The small subunit of exodeoxyribonuclease 7 posed a problem of mixed chemistry. Its helices presented a long, greasy strip of leucine, valine and phenylalanine, bordered by acidic and polar side chains, and a binder had to lie against both. The starting design was an 82-residue minibinder with two helices running along this strip. Every structure and every verdict on binding here came from prediction, not measurement.

Target: MRMELKLEKALERLEEIVQQLEQQEVSLDDSLKLFEEGVKLADSVQKKLSEAQLRIKKVVSEAQGFRTEDFEI

Starting binder: HPTQEEQDAAKRKLKAKLQHLAGMYKRLMRRIERFLKRLRGSGDDSIKTRSDIAHFEVRLKKLQKLLKTANQQIQILEDALA

Predicted starting complex, target first:
């Protein structure tokens, strides 16, 4: 739950940033701040999704005698 | 020991999140490109404007790399689900 909630909050914030940049007159300076935050969030989220993909692959390769790993993202 | 169906469901969920993220990268890149077009077309050669162009270019390059990586991961998942 803690990891999944953290990922979902980051995705929600990233979507919020994108909507702000698209739907409002945003000053150049404010846009730069939003893009900086957005790129940092995107990098973090994508790293977490890459880790989730590796966990799925690991479960497939460890079929015999192994309990199921967590698939939460 | 997850079933094939459970594994595929997890892969589809992950793919959907990557597709959503890639879509957001494209939206951000289009917005940056509009700012760059306006700044480059402004005729303003001040230090501030050149700095702003450089900052947008750095962020555009980062988003391009993130998009490339996301698309590669999406392709891997599509191949696994085929």
């Amino acid at each position: 739950m803690r990891m999944e909630l953290k990922l979902e909050k980051a995705l929600e914030r990233l979507e919020e940033i994108v909507q702000q940049l698209e739907q409002q007159e945003v000053s150049l300076d404010d846009s730069l701040k939003l893009f900086e935050e957005g790129v940092k969030l995107a990098d973090s989220v994508q790293k977490k999704l890459s880790e989730a993909q590796l966990r799925i692959k690991k479960v497939v390769s460890e079929a015999q005698g192994f309990r199921t790993e967590d698939f939460e993202i | 020991h997850p079933t094939q169906e459970e594994q595929d469901a997890a892969k589809r969920k992950l793919k959907a999140k990557l597709q959503h993220l890639a879509g957001m990268y494209k939206r951000l890149m289009r917005r940056i490109e509009r700012f760059l077009k306006r700044l480059r077309g402004s005729g303003d050669d001040s230090i501030k404007t050149r700095s702003d162009i450089a900052h947008f270019e750095v962020r555009l390059k980062k988003l391009q790399k993130l998009l490339k990586t996301a698309n590669q991961q999406i392709q891997i998942l599509e191949d696994a689900l085929a």

The first variant combined K11E, L14M and R27E. Judged against the starting design, which remained the baseline, its predicted hold on the target was far looser. On the binder's first helix, Lys11 had rested on target Ile56, Leu14 had met target Leu49, Gln53 and Ile73, and Arg27 had formed salt bridges with target Glu15 and Glu22. The variant could not be placed reliably. Two charge reversals facing an acidic target were a plausible cause, although the three mutations were not separated.

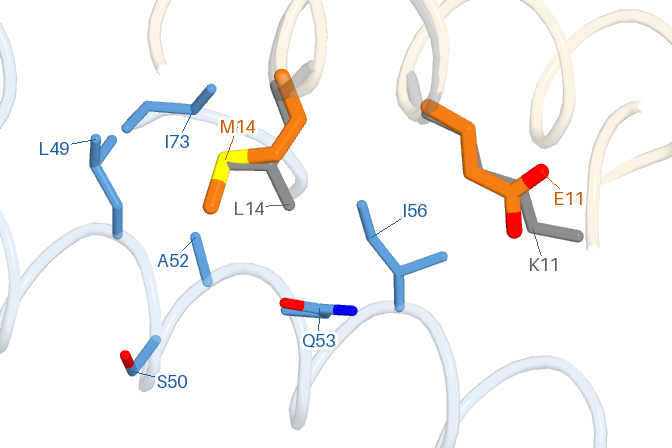
L14M and K11E laid onto the earlier pose near target Leu49, Gln53 and Ile56, with old side chains gray, new ones orange and target residues blue. These views use one predicted model apiece and draw its polar contacts as dashes; the description keeps to bonds found in a majority of the models.

In our computational screen, T69V was predicted to weaken binding greatly. Thr69, on the binder's second helix, had only grazed target Gln46, yet exchanging its hydroxyl for a methyl left no dependable pose. The contacts did not explain so large a loss.

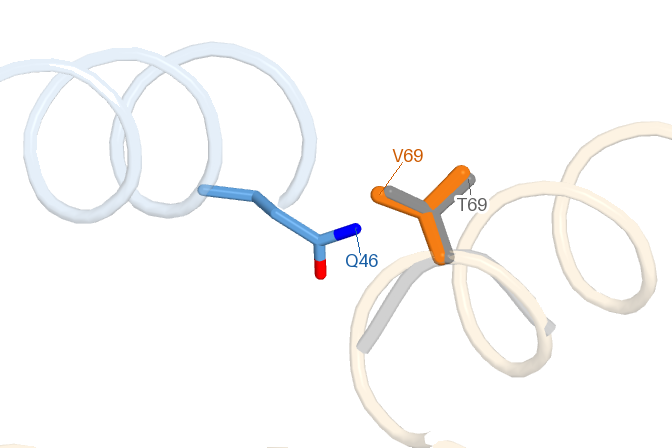
T69V laid onto the earlier pose beside target Gln46.

Our model estimated that H1Q, P2K and L18I together diminished binding. In the binder's opening loop, His1 had hydrogen-bonded to the backbone of target Ala63, and Pro2 had lain against target Val59, Thr68 and Phe71. Neither replacement kept a steady contact, whereas Ile18 in the first helix still reached target Leu49. Release of the loop may have mattered, but a cost from the β-branched isoleucine could not be excluded.

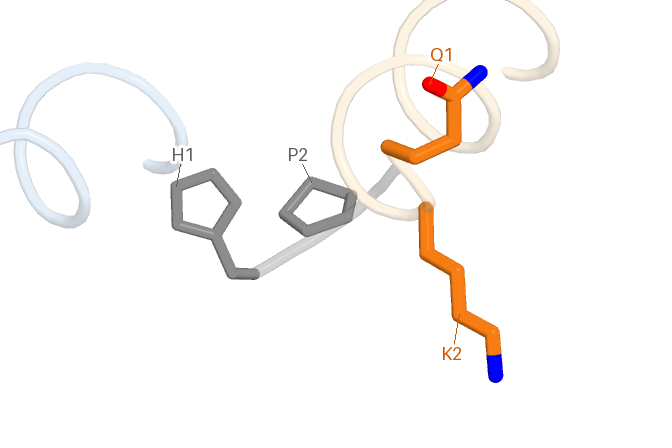
H1Q and P2K, with the old binder laid onto the new pose and no target residue near enough to draw.

All told, the P2V variant was predicted to bind about as well as the baseline. Valine merely brushed target Val59 and gave up proline's contacts with target Thr68 and Phe71, which suggested that this packing contributed little by itself. The mutation was not kept.

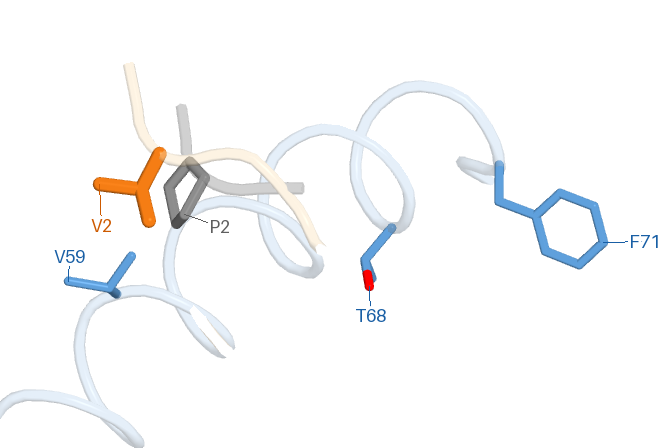
P2V with target Val59, Thr68 and Phe71.

Relative to the baseline, R27N was predicted to bind far worse. Binder Arg27 had stretched across target Val18 and paired with Glu15 and Glu22 on the same target helix, and with asparagine no reliable pose emerged. A short, neutral amide presumably supplied neither the reach nor the charge. This also made the loss of Arg27 a likely contributor to the first variant's result.

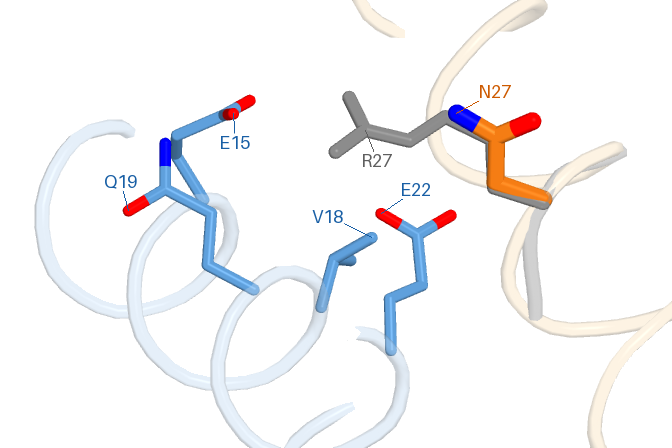
R27N laid onto the earlier pose among target Glu15, Val18, Gln19 and Glu22.

K11R was expected, on the modelling, to strengthen the complex. Arginine leaned on target Ile56 just as lysine had. Nearby, binder Lys13 gained a salt bridge to target Glu4 and binder Leu14 reached target Ala52, while binder Pro2 and Ala10 lost target Phe71. Arginine itself found no new partner, so the benefit may have come from a small resettling of this end of the helix. This variant became the baseline.

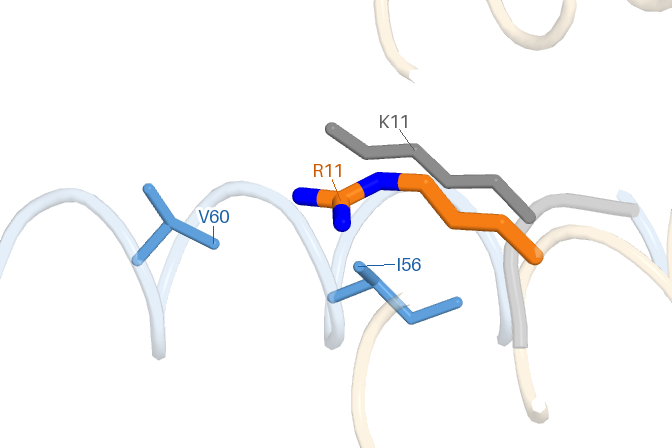
K11R beside target Ile56 and Val60.

The next variant carried K17I, R27K and Q73I, and its computed hold was looser than the new baseline's. The binder sat in a different pose. Its Lys17 had paired with target Glu8 and touched target Leu7 and Leu49, but Ile17 lay on target Leu14 and Glu15. Binder position 73 moved from hydrogen bonds with target Ser50 and Gln53 to packing against target Ala42, Asp43 and Gln46. Binder Lys27, although still positive, made no lasting contact. The polar pairings that were lost had perhaps helped to set the register of the helices.

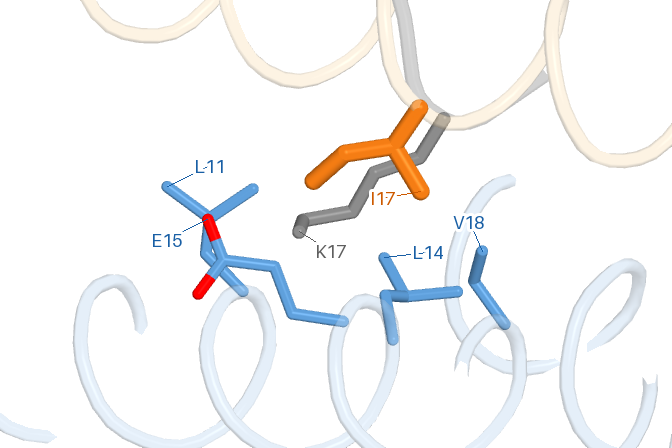
K17I, with the old binder laid onto the new pose, near target Leu11, Leu14, Glu15 and Val18.

In the screen, F35M, R59E and L66M together were predicted to leave binding essentially unchanged. Binder Met35 kept target Leu28 and Ser31 but lost the contact with target Phe35. On the binder's second helix, Glu59 gave up target Val39 and put a negative charge beside target Glu36, while Met66 added contacts with target Val39 and Ala42. The extra packing may have offset the repulsion, and none of the three was retained.

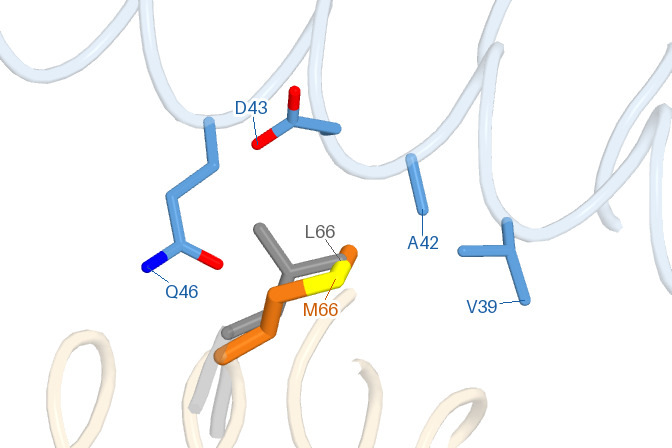
L66M with target Val39, Ala42, Asp43 and Gln46.

Our model estimated that the combination of H20R, R59W and Q73N boosted binding. Binder His20 had offered a hydrogen bond to target Glu15, whereas Arg20 formed salt bridges with target Glu8 and Glu15 and lay across target Leu11. Binder Trp59 kept arginine's contacts with target Glu36 and Val39 and spread onto target Leu32 and Phe35. Binder Asn73 preserved glutamine's hydrogen bonds to target Ser50 and Gln53. A long cation on the acidic border and a broad ring on the greasy strip both made chemical sense, though neither was tested alone. All three mutations entered the baseline.

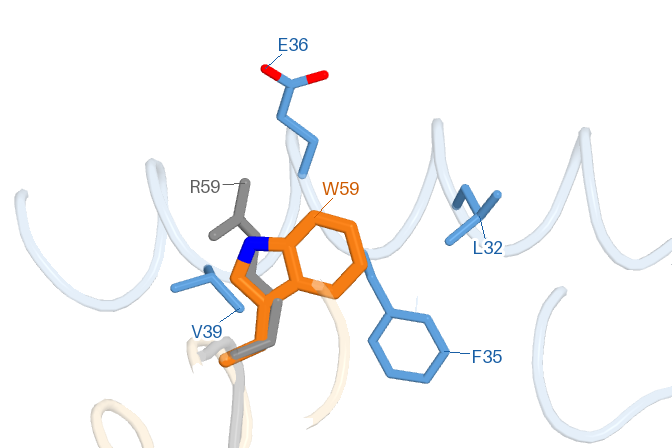
R59W with target Leu32, Phe35, Glu36 and Val39.

Taken together, D8N, M24I and I76T gave a variant modelled to bind much as the baseline did. Binder position 8 had no steady partner before or after, and position 76 only skimmed target Gln53 in either form. Binder Ile24 held on to target Leu14 and Glu15 but lost methionine's contact with target Val18. Elsewhere, binder Lys62 gained a salt bridge to target Asp43, possibly compensating. The baseline stood.

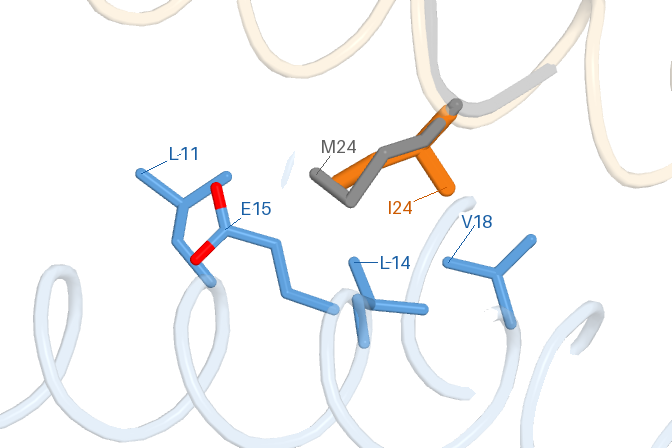
M24I with target Leu11, Leu14, Glu15 and Val18.

A variant with L14K, F56Y and L63M probably bound worse than the baseline, according to the prediction. Binder Lys14 still met target Leu49 and Gln53 but lost target Ile73. Its neighbours also let go, Arg11 of target Ile56 and Lys17 of target Glu8. Binder Tyr56 kept its packing and added a hydrogen bond to target Ser31, and Met63 stayed on target Val39. A charge in the hydrophobic patch around binder position 14 was the likeliest cause, though it was not isolated.

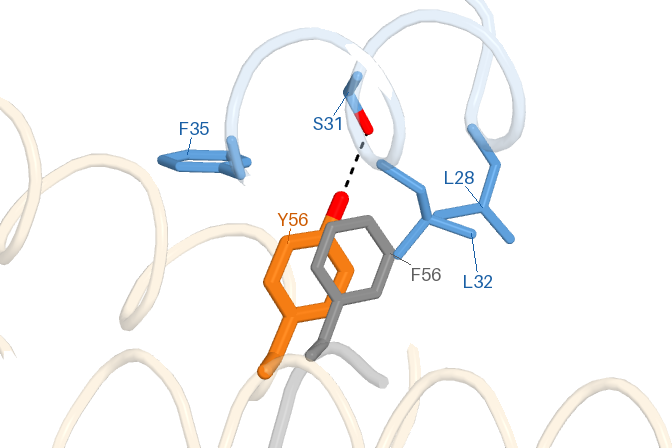
F56Y with target Leu28, Ser31, Leu32 and Phe35.

K17R, A70T and L77F were jointly computed to weaken the complex. Binder Arg17 added a salt bridge with target Glu4 to the one with Glu8, Thr70 hydrogen-bonded to target Gln46, and Phe77 rested on target Gln53 as leucine had. However, binder Arg11, Arg20 and Leu21 lost their packing against target Ile56, Leu11 and Gln46, respectively. The new polar bonds may have come at the expense of the fit along the first helix.

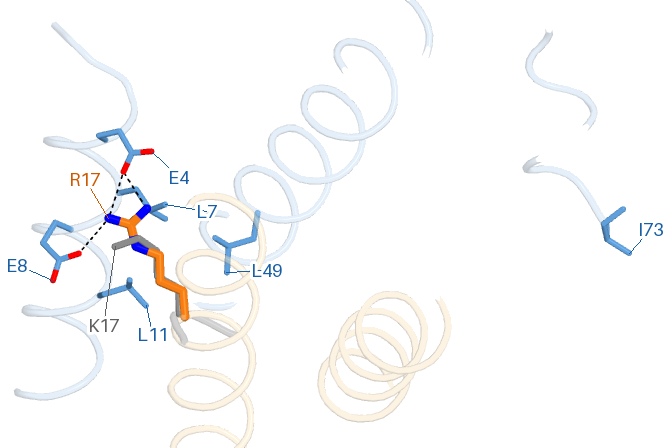
K17R among target Glu4, Leu7, Glu8, Leu11 and Leu49.

With M24I alone, the predicted hold was neither firmer nor looser than the baseline's. Isoleucine again kept target Leu14 and Glu15 and dropped Val18, and the salt bridge from binder Lys62 to target Asp43 reappeared. A shorter hydrophobic side chain therefore seemed sufficient here, but methionine stayed.

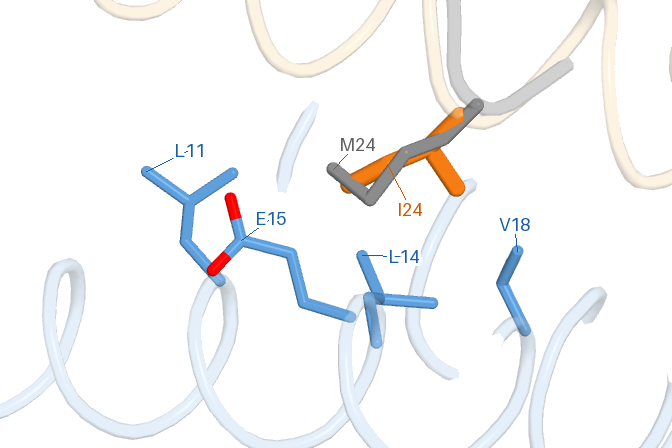
M24I as a single mutation, beside target Leu11, Leu14, Glu15 and Val18.

The screen predicted that Y25I, R31M and I76T would leave binding about the same. Binder Tyr25 had covered target Ala42 and hydrogen-bonded to target Gln46, whereas Ile25 scarcely reached Ala42. Binder Met31 lost arginine's hydrogen bond to the backbone of target Leu21 but kept its packing against target Leu21, Glu22 and Phe35, hinting that arginine's aliphatic stem was the useful part. Binder Thr76 remained at the fringe, near target Gln53. The variant was set aside.

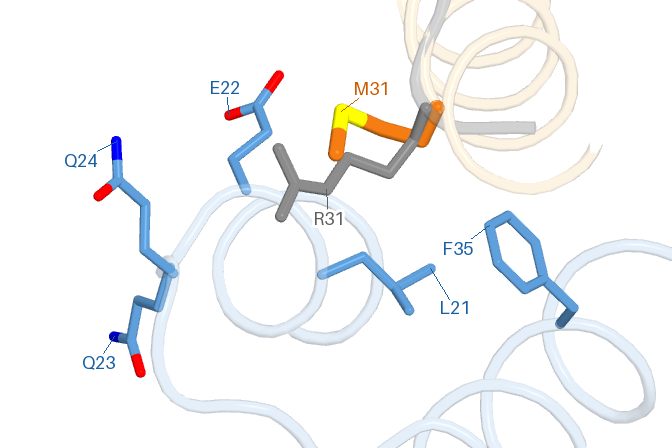
R31M with target Leu21, Glu22 and Phe35.

By our model's estimate, Y25S, R31I and D52F did not appreciably change binding. Binder Ser25 had no steady contact, and Ile31 packed much as methionine had. Binder Phe52 replaced an aspartate close to target Asp29 with a ring against target Leu28 and Leu32. That apparent gain may have been balanced by losses, including the salt bridge from binder Arg20 to target Glu15. These mutations were not carried forward.

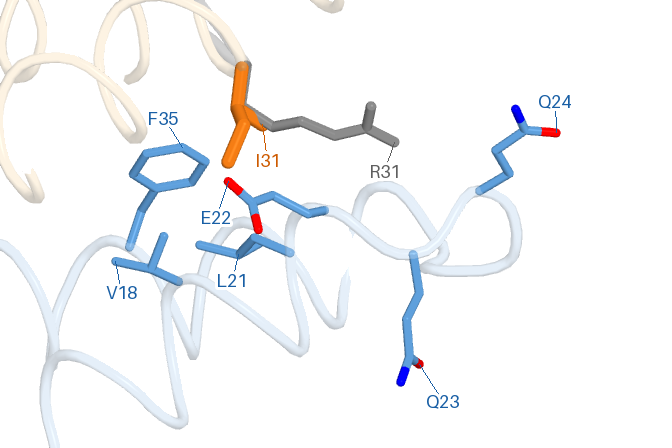
R31I with target Val18, Leu21, Glu22 and Phe35.

Overall, the Y25L variant bound no differently in the prediction. Leucine made only glancing contact with target Ala42 and lost the hydrogen bond to target Gln46, while binder Leu21 and Thr69 picked up contacts with those two residues, respectively. Neighbours seemed able to cover for the tyrosine, which nonetheless remained in the baseline.

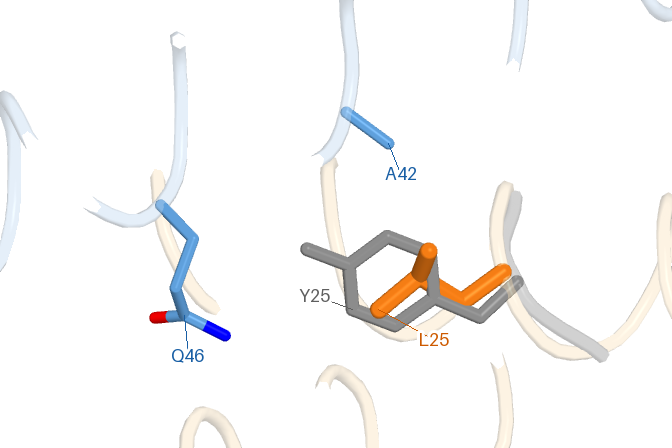
Y25L beside target Ala42 and Gln46.

Relative to the baseline, a variant with E6V, L21K and L63R was predicted to bind far worse. Binder Glu6 had hardly touched target Phe71, but binder Leu21 had sat against target Val45 and Gln46, and binder Leu63 against target Val39. No trustworthy pose remained. The probable cause was the cost of burying charges on the hydrophobic strip, although the share of each mutation was unknown.

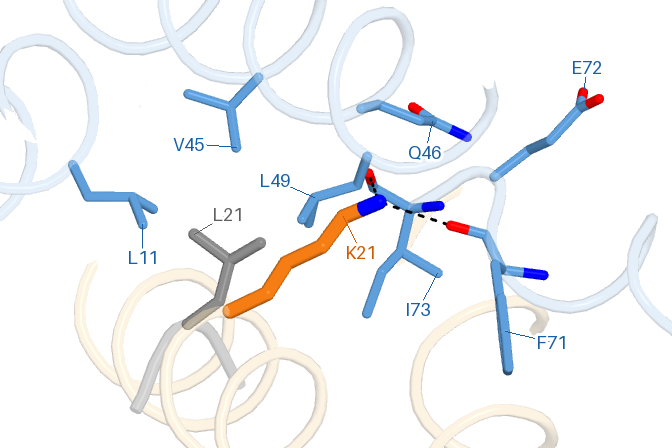
L21K laid onto the earlier pose near target Leu11, Val45, Gln46 and Leu49.

The best design overall carried K11R, H20R, R59W and Q73N. Its interface was modelled with confidence, and it was predicted to bind far better than the start.

Final binder: HPTQEEQDAARRKLKAKLQRLAGMYKRLMRRIERFLKRLRGSGDDSIKTRSDIAHFEVWLKKLQKLLKTANQNIQILEDALA

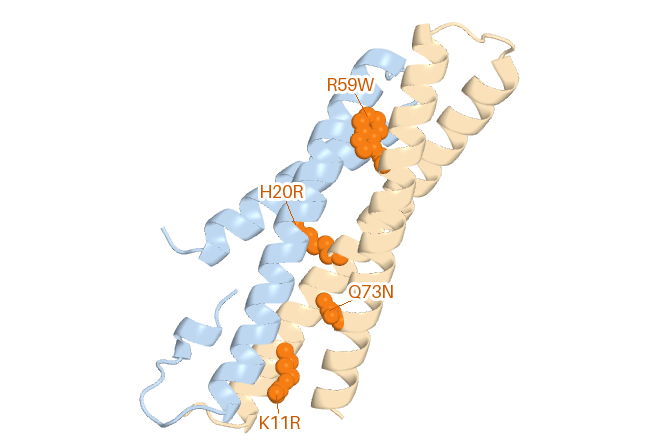
The whole final complex, with the target pale blue, the binder pale orange and the side chains that differ from the start as orange spheres.

The predictions favored a hydrophobic center with long basic side chains along the target's acidic border. Binder Leu14, Leu18 and Leu21 covered the region around target Val45 and Leu49. Binder Leu28, Ile32, Phe56, Trp59 and Leu63 surrounded target Leu32, Phe35 and Val39, although the first two of these binder positions were never varied. On the border, binder Lys17, Arg20 and Arg27 paired with target Glu8, Glu15 and Glu22, and farther along an amide at binder position 73 bonded to target Ser50 and Gln53. Single mutations gave the clearest support for binder Arg11, Arg27 and, for reasons the contacts did not show, Thr69. Arg20 and Trp59 were favored only as part of a group, and binder positions 2, 24, 25 and 31 tolerated change.

The predictions went against a short neutral residue at binder position 27, and against combinations that put charge at hydrophobic positions 14, 21 and 63, acids at 11 and 27, or isoleucine at polar positions 17 and 73. Extra hydrogen bonds and salt bridges did not assure stronger predicted binding when packing along the first helix was lost.